# DUF3572 domain-containing protein: what each substitution does to a minibinder

The target is a DUF3572 domain-containing protein from Alphaproteobacteria, and the sequence here may be only one domain of it.

Target sequence: MKIAQDYAELIAVKAVQYLAQNPEALGGFLAYAGVGPADLKTAISSPDFLAGTLDYMMMDESVLLDFAKSMELSPQDIVKARLCFPGADGEFVCVP

Starting binder, a minibinder of 68 residues: LSARAREALRELMPELFVSVSTGLTRQIARNKEMLAKGTGGSPEDIRAEIARLKRDHAEHKVEFAKPQ

Backbone model:
């Protein structure tokens, strides 16, 4: 199944929202991404930041499964959404 | 960003502010507890971490208070 670019962007924003529900999880991601509290407001709309959010979630299978469930998506749909962002392998699945 | 993504981001911003502020407050509280109990390493290092966290928290509040 192909994922539209705009839907992939929505999924990534929802992933940030998912992490934000647990302040410690969000803090862990920000440390991982090298984004300080003062930089977050400008960084949040960056494609690199949003892609990093998806990458971070994919590192923890339980987090990935919970997020996918909350979106009524499969984990594979989250992986496909990541392919719409910079640094992805297999860009061919994203529909402009 | 698409229009849908931008709207979702706008709705997220208050939640994001609260989440980061809460996380920093909890980290400060844990470090203060470690200092009081004499656990978690050198007291000097723990005090330095508390100062850093307080500075980050203050900067976070200032940045999110700016318009747009």
């Amino acid at each position: 199944m192909k994922i539209a670019q705009d839907y992939a962007e929505l999924i990534a924003v929802k992933a940030v929202q998912y992490l934000a529900q647990n302040p410690e999880a969000l803090g862990g991601f920000l440390a991982y991404a090298g984004v300080g509290p003062a930089d977050l407001k400008t960084a949040i709309s960056s494609p690199d930041f949003l892609a990093g959010t998806l990458d971070y979630m994919m590192m923890d299978e339980s987090v990935l499964l919970d997020f996918a469930k909350s979106m009524e998506l499969s984990p594979q749909d989250i992986v496909k959404a990541r392919l719409c962002f910079p640094g992805a392998d297999g860009e061919f699945v994203c529909v402009p | 960003l698409s229009a849908r993504a931008r709207e979702a981001l706008r709705e997220l911003m208050p939640e994001l502010f609260v989440s980061v502020s809460t996380g920093l407050t909890r980290q400060i509280a844990r470090n203060k507890e470690m200092l009081a109990k004499g656990t978690g390493g050198s007291p000097e290092d723990i005090r330095a971490e508390i100062a850093r966290l307080k500075r980050d928290h203050a900067e976070h509040k200032v940045e999110f208070a700016k318009p747009q």

Every structure and every effect on binding described here is computed; nothing has been measured in a laboratory.

## Step 1: L1A/L16I

Together, these two substitutions improve predicted binding over the starting design, so both are carried forward. Leu1, in the binder's N-terminal loop, sits against the target's Glu9, Ser45 and Leu50; Ala1 keeps only a light touch on Glu9. Leu16, on helix 1, contacts the target's Leu26, Leu40 and Ile44, and Ile16 exchanges Leu26 for Val16 while keeping the other two. Because position 1 loses contact, the gain more plausibly comes from the isoleucine, whose branched shape may suit this greasy patch, but the pair is not separated here.

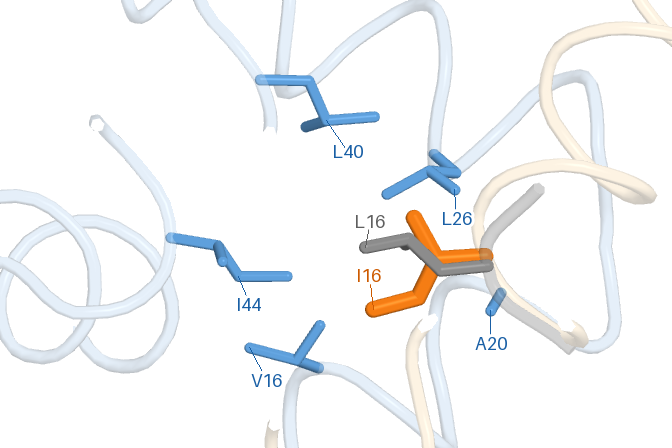
L16I on helix 1, with the old side chain in gray, the new one in orange and the target's Val16, Ala20, Leu26, Leu40 and Ile44 in blue. These views use one predicted model apiece and draw its polar contacts as dashes; the text counts only contacts that most of the models share.

## Step 2: A1L/H60F

The modelled interaction gets stronger again, and this pair joins the parent. A1L restores the original leucine, and with it the contacts to the target's Glu9, Ser45 and Leu50. On helix 2, His60 only grazes the target's Pro37, whereas Phe60 packs firmly against it. Elsewhere, Asp56 lets go of Pro37 and Glu63 loses a backbone hydrogen bond to Lys41. Both new side chains put more hydrophobic surface on the target, which probably outweighs those losses, though their shares cannot be told apart.

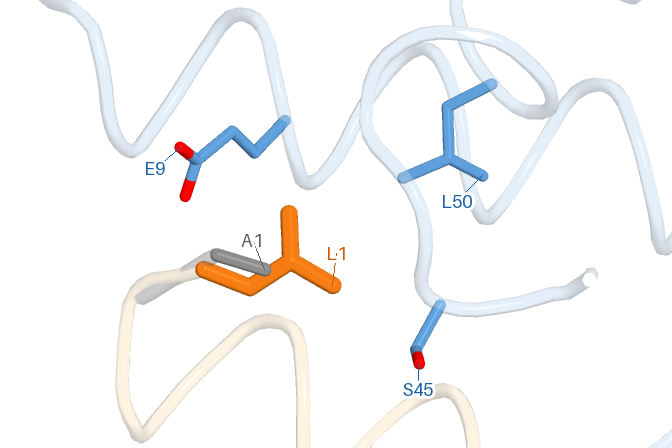
A1L in the N-terminal loop, with the target's Glu9, Ser45 and Leu50.

## Step 3: E15Q

This single substitution is expected to enhance affinity, and Gln15 enters the parent. Residue 15 lies on helix 1. Glu15 hydrogen-bonds to the target's Gln17; Gln15 gives that up and rests lightly near Gln17 and Ala20. Val20 picks up Leu26, but Ser2 loses Asp6, and Met13 loses both Lys41 and Ile44. On balance the contacts do not explain the improvement. One possibility is that a neutral polar side chain avoids the cost of holding a charge close to the target.

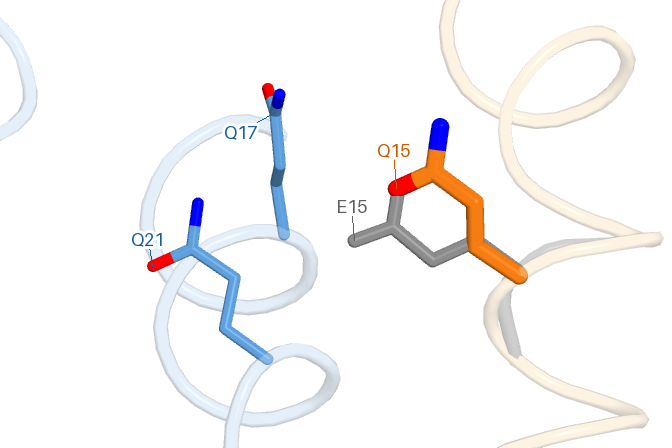
E15Q on helix 1, with the target's Gln17 and Gln21.

## Step 4: R30L

Predicted binding is essentially unchanged, so the parent keeps Arg30. This helix 1 residue forms a salt bridge with the target's Glu24, and Leu30 replaces it with no lasting contact at all. The only gain is firmer packing of Gln15 on Ala20. Losing a salt bridge at so little predicted cost suggests that it is worth little here, perhaps because both charges must give up water to pair.

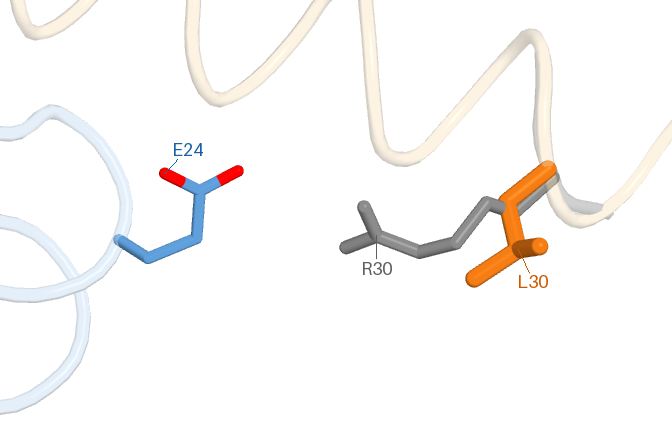
R30L on helix 1, with the target's Glu24.

## Step 5: L24A/E59W

Predicted binding is reduced with this pair, and the parent stands. Leu24, on helix 1, packs against the target's Pro37, and Ala24 is too short to hold any steady contact. On helix 2, Glu59 brushes the target's Ala38, while Trp59 packs properly against it. Ile16 also gains Leu40, but Val20 loses Leu26. The missing bulk at position 24 is a reasonable suspect, since the tryptophan at least adds contact, but its own effect is not isolated.

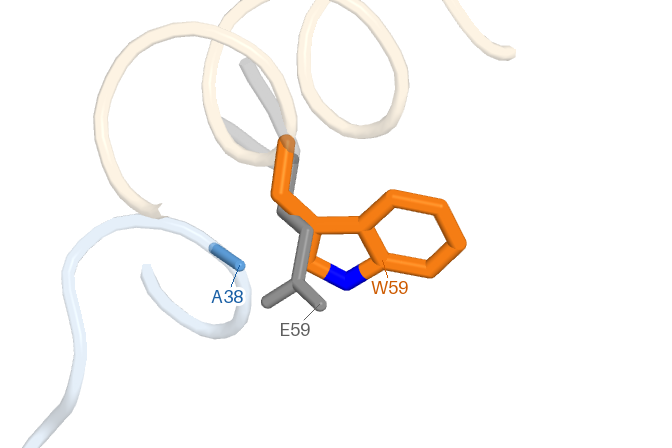
E59W on helix 2, with the target's Ala38.

## Step 6: L1A/A65Y

The modelled interaction gets weaker, and neither substitution is kept. Ala1 again retains only a faint contact with the target's Glu9, where Leu1 also covers Ser45 and Leu50. Ala65, near the end of helix 2, lies lightly against Lys41, and the much larger Tyr65 finds no steady partner. Met13 gains Lys41, but the neighbouring Phe64 loses its packing on that same lysine. The simplest reading is a loss of hydrophobic contact at position 1, with any contribution from Tyr65 left open.

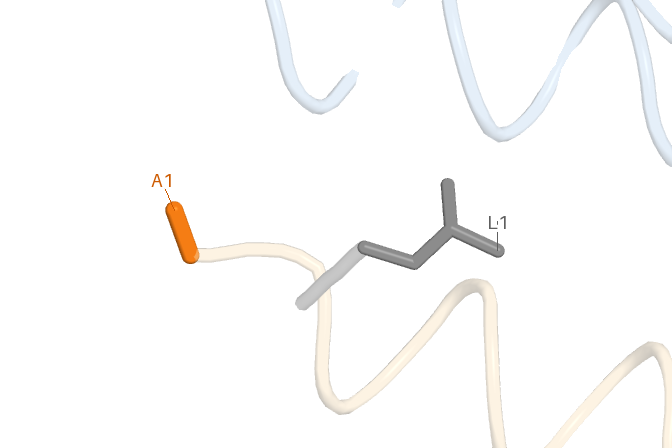
L1A, with the old binder laid onto the new pose; no target residue is close enough to be drawn.

## Step 7: L24M/E59R

This pair leaves predicted binding about where it was, and the parent does not change. Met24 packs on the target's Pro37 just as Leu24 does. Arg59 settles against Ala38, which Glu59 barely reaches. Methionine is also hydrophobic and of similar size, so it plausibly does the same job as leucine on helix 1. The added contact from Arg59 brings no visible benefit.

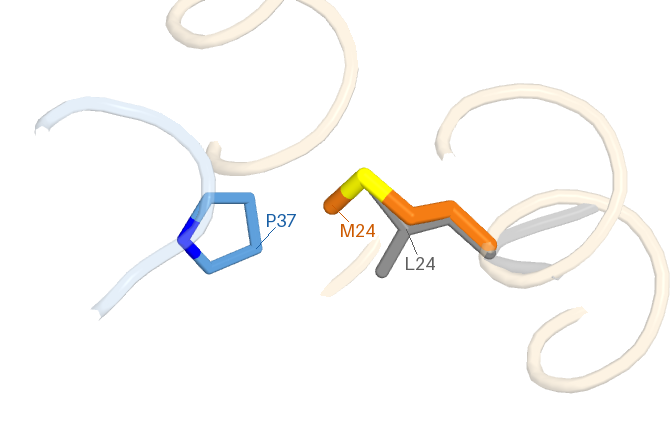
L24M on helix 1, with the target's Pro37.

## Step 8: F60I/E63P

Affinity is expected to fall sharply, and the parent is retained. Both positions are on helix 2. Ile60 still packs on the target's Pro37 and adds Leu40, so position 60 does not look bare. Pro63, by contrast, loses the contact Glu63 makes with Ala38, and the neighbouring Phe64 loses both its backbone hydrogen bond to Lys41 and its packing there. Proline tends to disrupt a helix, which would fit this local damage. New contacts from Met13, Ile16 and Phe17 do not compensate.

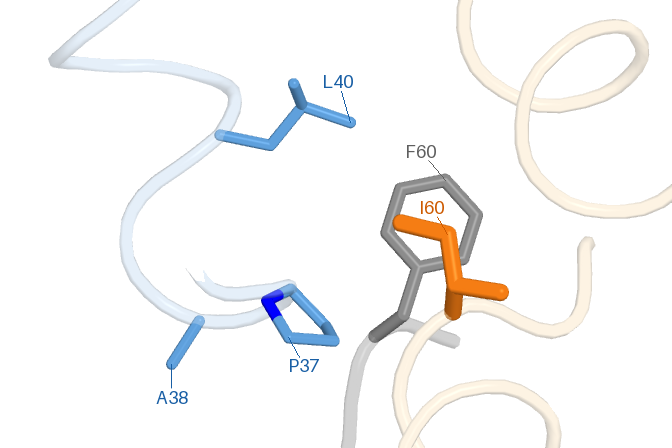
F60I on helix 2, with the target's Pro37, Ala38 and Leu40.

## Step 9: F64Y

Adding a single hydroxyl here weakens the modelled interaction, so Phe64 stays. This residue near the end of helix 2 does two things in the parent: its backbone hydrogen-bonds to the target's Lys41, and its ring packs on the same residue. Tyr64 keeps the first and loses the second. Glu63 gains a backbone hydrogen bond to Lys41 and Met13 gains Ile44, while Ala5 loses Glu9. The more polar ring may simply be less at ease in a spot where phenylalanine packs well.

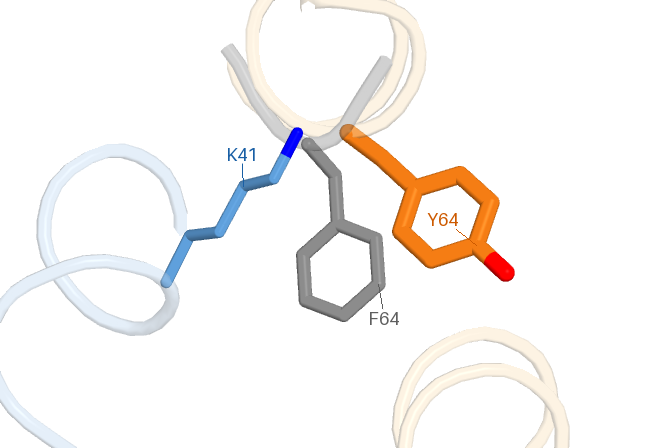
F64Y on helix 2, with the target's Lys41.

## Step 10: L12E/F60V

Predicted binding is reduced, even though this pair creates a new salt bridge, and the parent carries on. Leu12, on helix 1, packs on the target's Gln17; Glu12 keeps that contact and pairs with the target's Lys14. On helix 2, Val60 holds Pro37 and adds Ala38. Against this, Ile16 loses Val16, Val20 trades Leu26 for Pro37, and Glu63 loses Ala38. A charge in place of a hydrophobic side chain may cost more than the salt bridge returns, but the smaller Val60 could be responsible too.

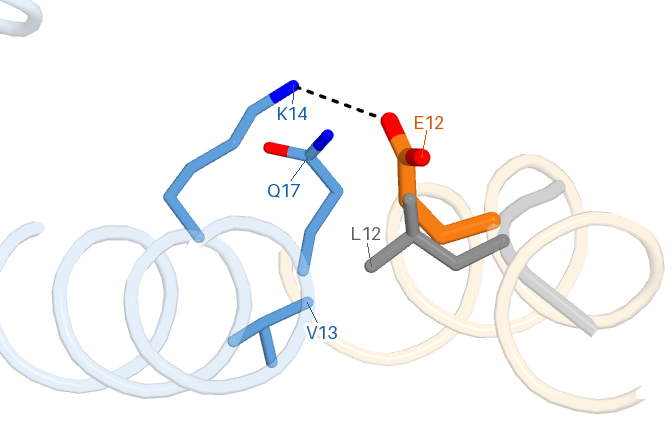
L12E on helix 1, with the target's Val13, Lys14 and Gln17.

## Step 11: L1F/R30M

A large drop in predicted affinity follows, and neither residue is adopted. Phe1 touches the same target residues as Leu1: Glu9, Ser45 and Leu50. Met30 gives up the salt bridge to Glu24, as Leu30 does in step 4 at no clear cost. That comparison points towards Phe1 as the main problem, although methionine is not leucine. The listed contacts do not show why; a ring may be too bulky for the space leucine fills.

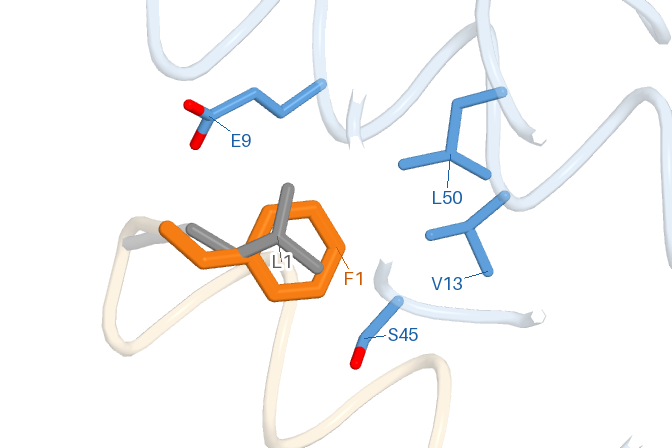
L1F in the N-terminal loop, with the target's Glu9, Val13, Ser45 and Leu50.

## Step 12: L1A

Tested alone against the current parent, this substitution is expected to reduce affinity, and Leu1 remains. Ala1 packs on the target's Ser45 but loses Glu9 and Leu50. Met13 gains Lys41 and Ile44, while Val20 loses Leu26 and Phe64 loses Lys41. The small alanine probably offers too little hydrophobic surface. This result also makes it less likely that L1A was the helpful half of step 1, though the rest of the design was different then.

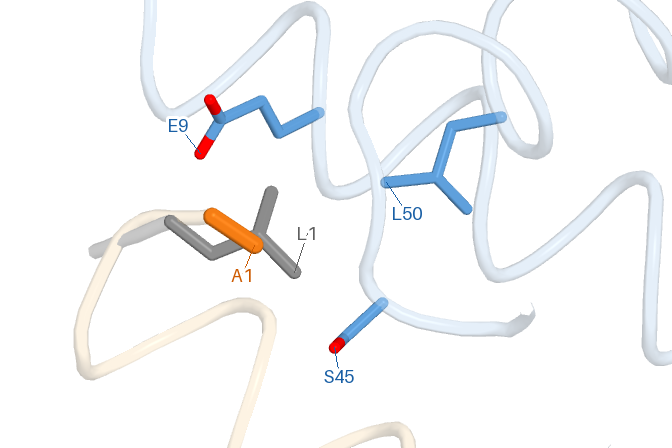
L1A in the N-terminal loop, with the target's Glu9, Ser45 and Leu50.

## Step 13: L1E/L12Q

The modelled interaction becomes much weaker with these two polar replacements, and the parent holds. Glu1 keeps no steady contact with the target, and the adjacent Ser2 loses its backbone hydrogen bond to Glu9. Gln12, on helix 1, still packs on the target's Gln17 and adds a hydrogen bond to it. The likeliest reason for the drop is at position 1, where a negative charge is placed near the target's own Glu9, but Gln12 is not cleared by this test.

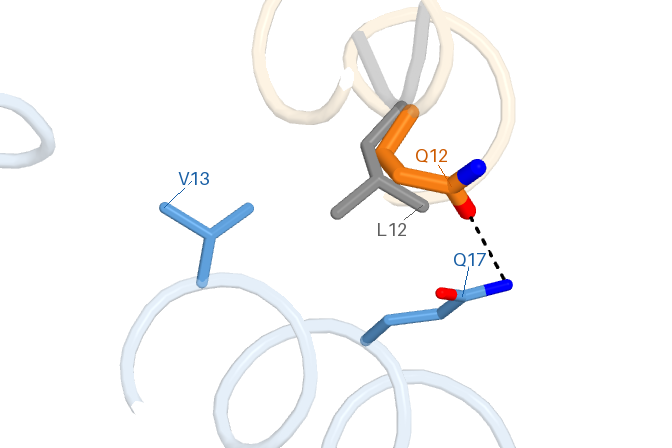
L12Q on helix 1, with the target's Val13 and Gln17.

## Step 14: S19T/L24E

Predicted binding suffers, and the parent keeps both of its helix 1 residues. Ser19's side chain hydrogen-bonds to the backbone of the target's Ala20; Thr19 preserves that bond and extends its packing to Pro23 and Leu26. Glu24 remains against Pro37, as Leu24 was. Ala5 loses Glu9 and Ile16 loses Val16, while Leu9 and Met13 gain contacts. Setting a charged side chain against a proline is a plausible penalty, but the two effects are not separated.

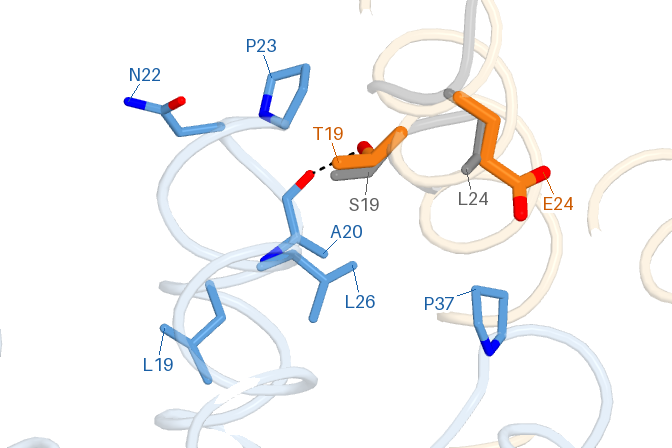
S19T and L24E on helix 1, with the target's Leu19, Ala20, Asn22, Pro23, Leu26 and Pro37.

## Step 15: E63D/F64N

This pair is predicted to bind far less well, and the parent is untouched. On helix 2, Asp63 is one carbon shorter than Glu63 and only skims the target's Ala38. Asn64 loses both the ring packing and the backbone hydrogen bond to Lys41, and Lys66, in the loop that follows, loses its own backbone hydrogen bond to Lys41. Replacing an aromatic ring with a small polar group probably removes much of what holds this end of the binder in place.

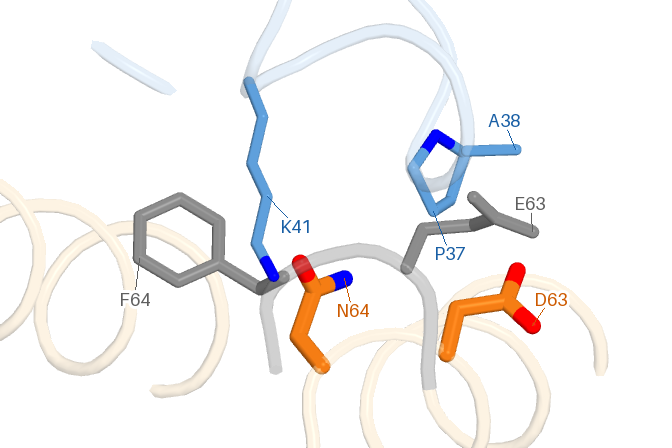
E63D and F64N on helix 2, with the target's Pro37, Ala38 and Lys41.

## Step 16: I16P/S19T

Once more the predicted loss is large, and the parent survives. Pro16 keeps the target's Ile44 and reaches Ala20 but gives up Val16. Thr19 repeats its earlier behaviour, holding the hydrogen bond to Ala20's backbone and adding Pro23 and Leu26. Ser2, Ala8 and Met13 also gain contacts, while Phe64 loses Lys41. Contact totals therefore do not account for the drop; a proline within helix 1, which is prone to disturb the helix, is the more likely cause.

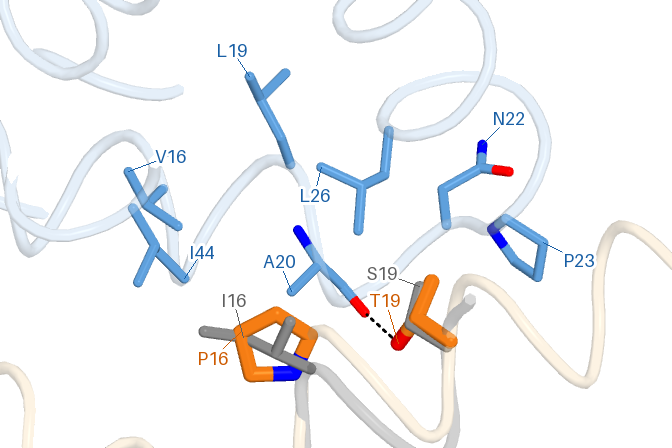
I16P and S19T on helix 1, with the target's Val16, Leu19, Ala20, Asn22, Pro23, Leu26 and Ile44.

## Step 17: E59I

There is no real change in predicted binding, so Glu59 stays in the parent. Ile59 packs on the target's Ala38, which Glu59 barely meets, and Phe64 gains Leu40. In exchange, Leu24 on helix 1 loses Pro37. The extra hydrophobic contact on helix 2 may be offset by that loss.

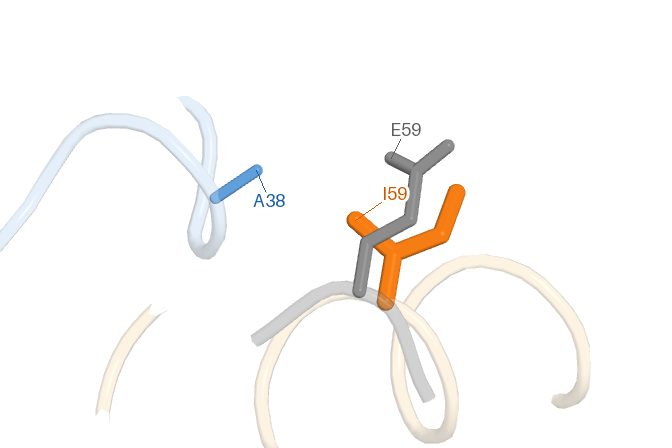
E59I on helix 2, with the target's Ala38.

## Step 18: Q15F/F60Y

Predicted affinity goes down, and the parent is left as it was. Phe15, on helix 1, packs on the target's Ala20 and Gln21, where Gln15 only rests near Gln17 and Ala20. Tyr60, on helix 2, keeps Pro37 and adds Leu40. However, Leu24 loses Pro37 and Phe64 loses its backbone hydrogen bond to Lys41. The two new rings seem to gain contact at the expense of neighbours that already sit well, and the pair does not show which matters more.

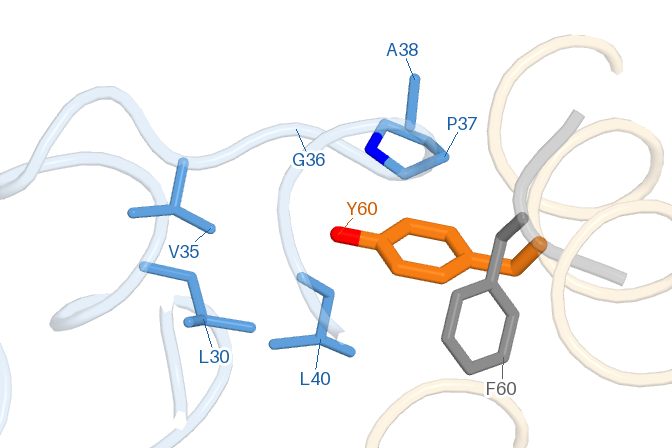
F60Y on helix 2, with the target's Leu30, Val35, Gly36, Pro37, Ala38 and Leu40.

## The best design

The overall best is the parent set in step 3. It differs from the starting design by L16I, H60F and E15Q, and its predicted binding is far better than the starting design's.

Best binder sequence: LSARAREALRELMPQIFVSVSTGLTRQIARNKEMLAKGTGGSPEDIRAEIARLKRDHAEFKVEFAKPQ

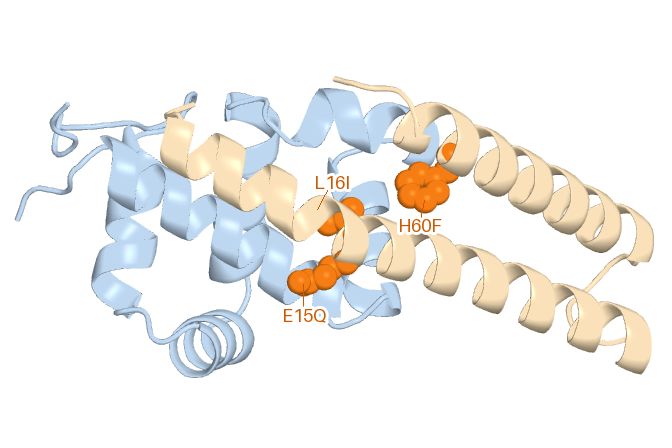
The whole final complex, with the target in pale blue, the binder in pale orange and the side chains that differ from the start as orange spheres.

## What this target wants from a binder

The predictions favor a hydrophobic side chain of the right size at position 1, against the target's Glu9, Ser45 and Leu50. Leucine is the best found: alanine alone is worse, and phenylalanine and glutamate each appear in pairs that do much worse.

Along helix 1, they favor isoleucine at position 16, facing Val16 and Ile44, and argue against proline there. Leucine at 12 looks sensible, since the pairs containing glutamate or glutamine do worse despite new polar contacts. At 24, leucine or methionine serves against Pro37, while alanine and glutamate appear only in weaker pairs. Glutamine at 15 is favored over glutamate, although the contacts do not say why. Ser19 already bonds well to Ala20's backbone, and threonine's extra packing has brought no visible gain.

On helix 2, Phe60 against Pro37 is the best choice so far; isoleucine, valine and tyrosine all come in losing pairs, so none is judged alone. Phe64 is the clearer case: even tyrosine weakens the modelled interaction, so a plain aromatic ring over Lys41 is worth protecting, along with the backbone hydrogen bonds there. Glu63 is best left alone, as both pairs that alter it fall sharply.

Positions 30 and 59 are more forgiving. R30L and E59I each change little, so the salt bridge to Glu24 and extra packing on Ala38 are poor places to look for large gains.

The broader caution is that added contacts do not guarantee better predicted binding. What the predictions penalize most are combinations that include a proline within a helix, a negative charge near Glu9, or the loss of the ring at position 64.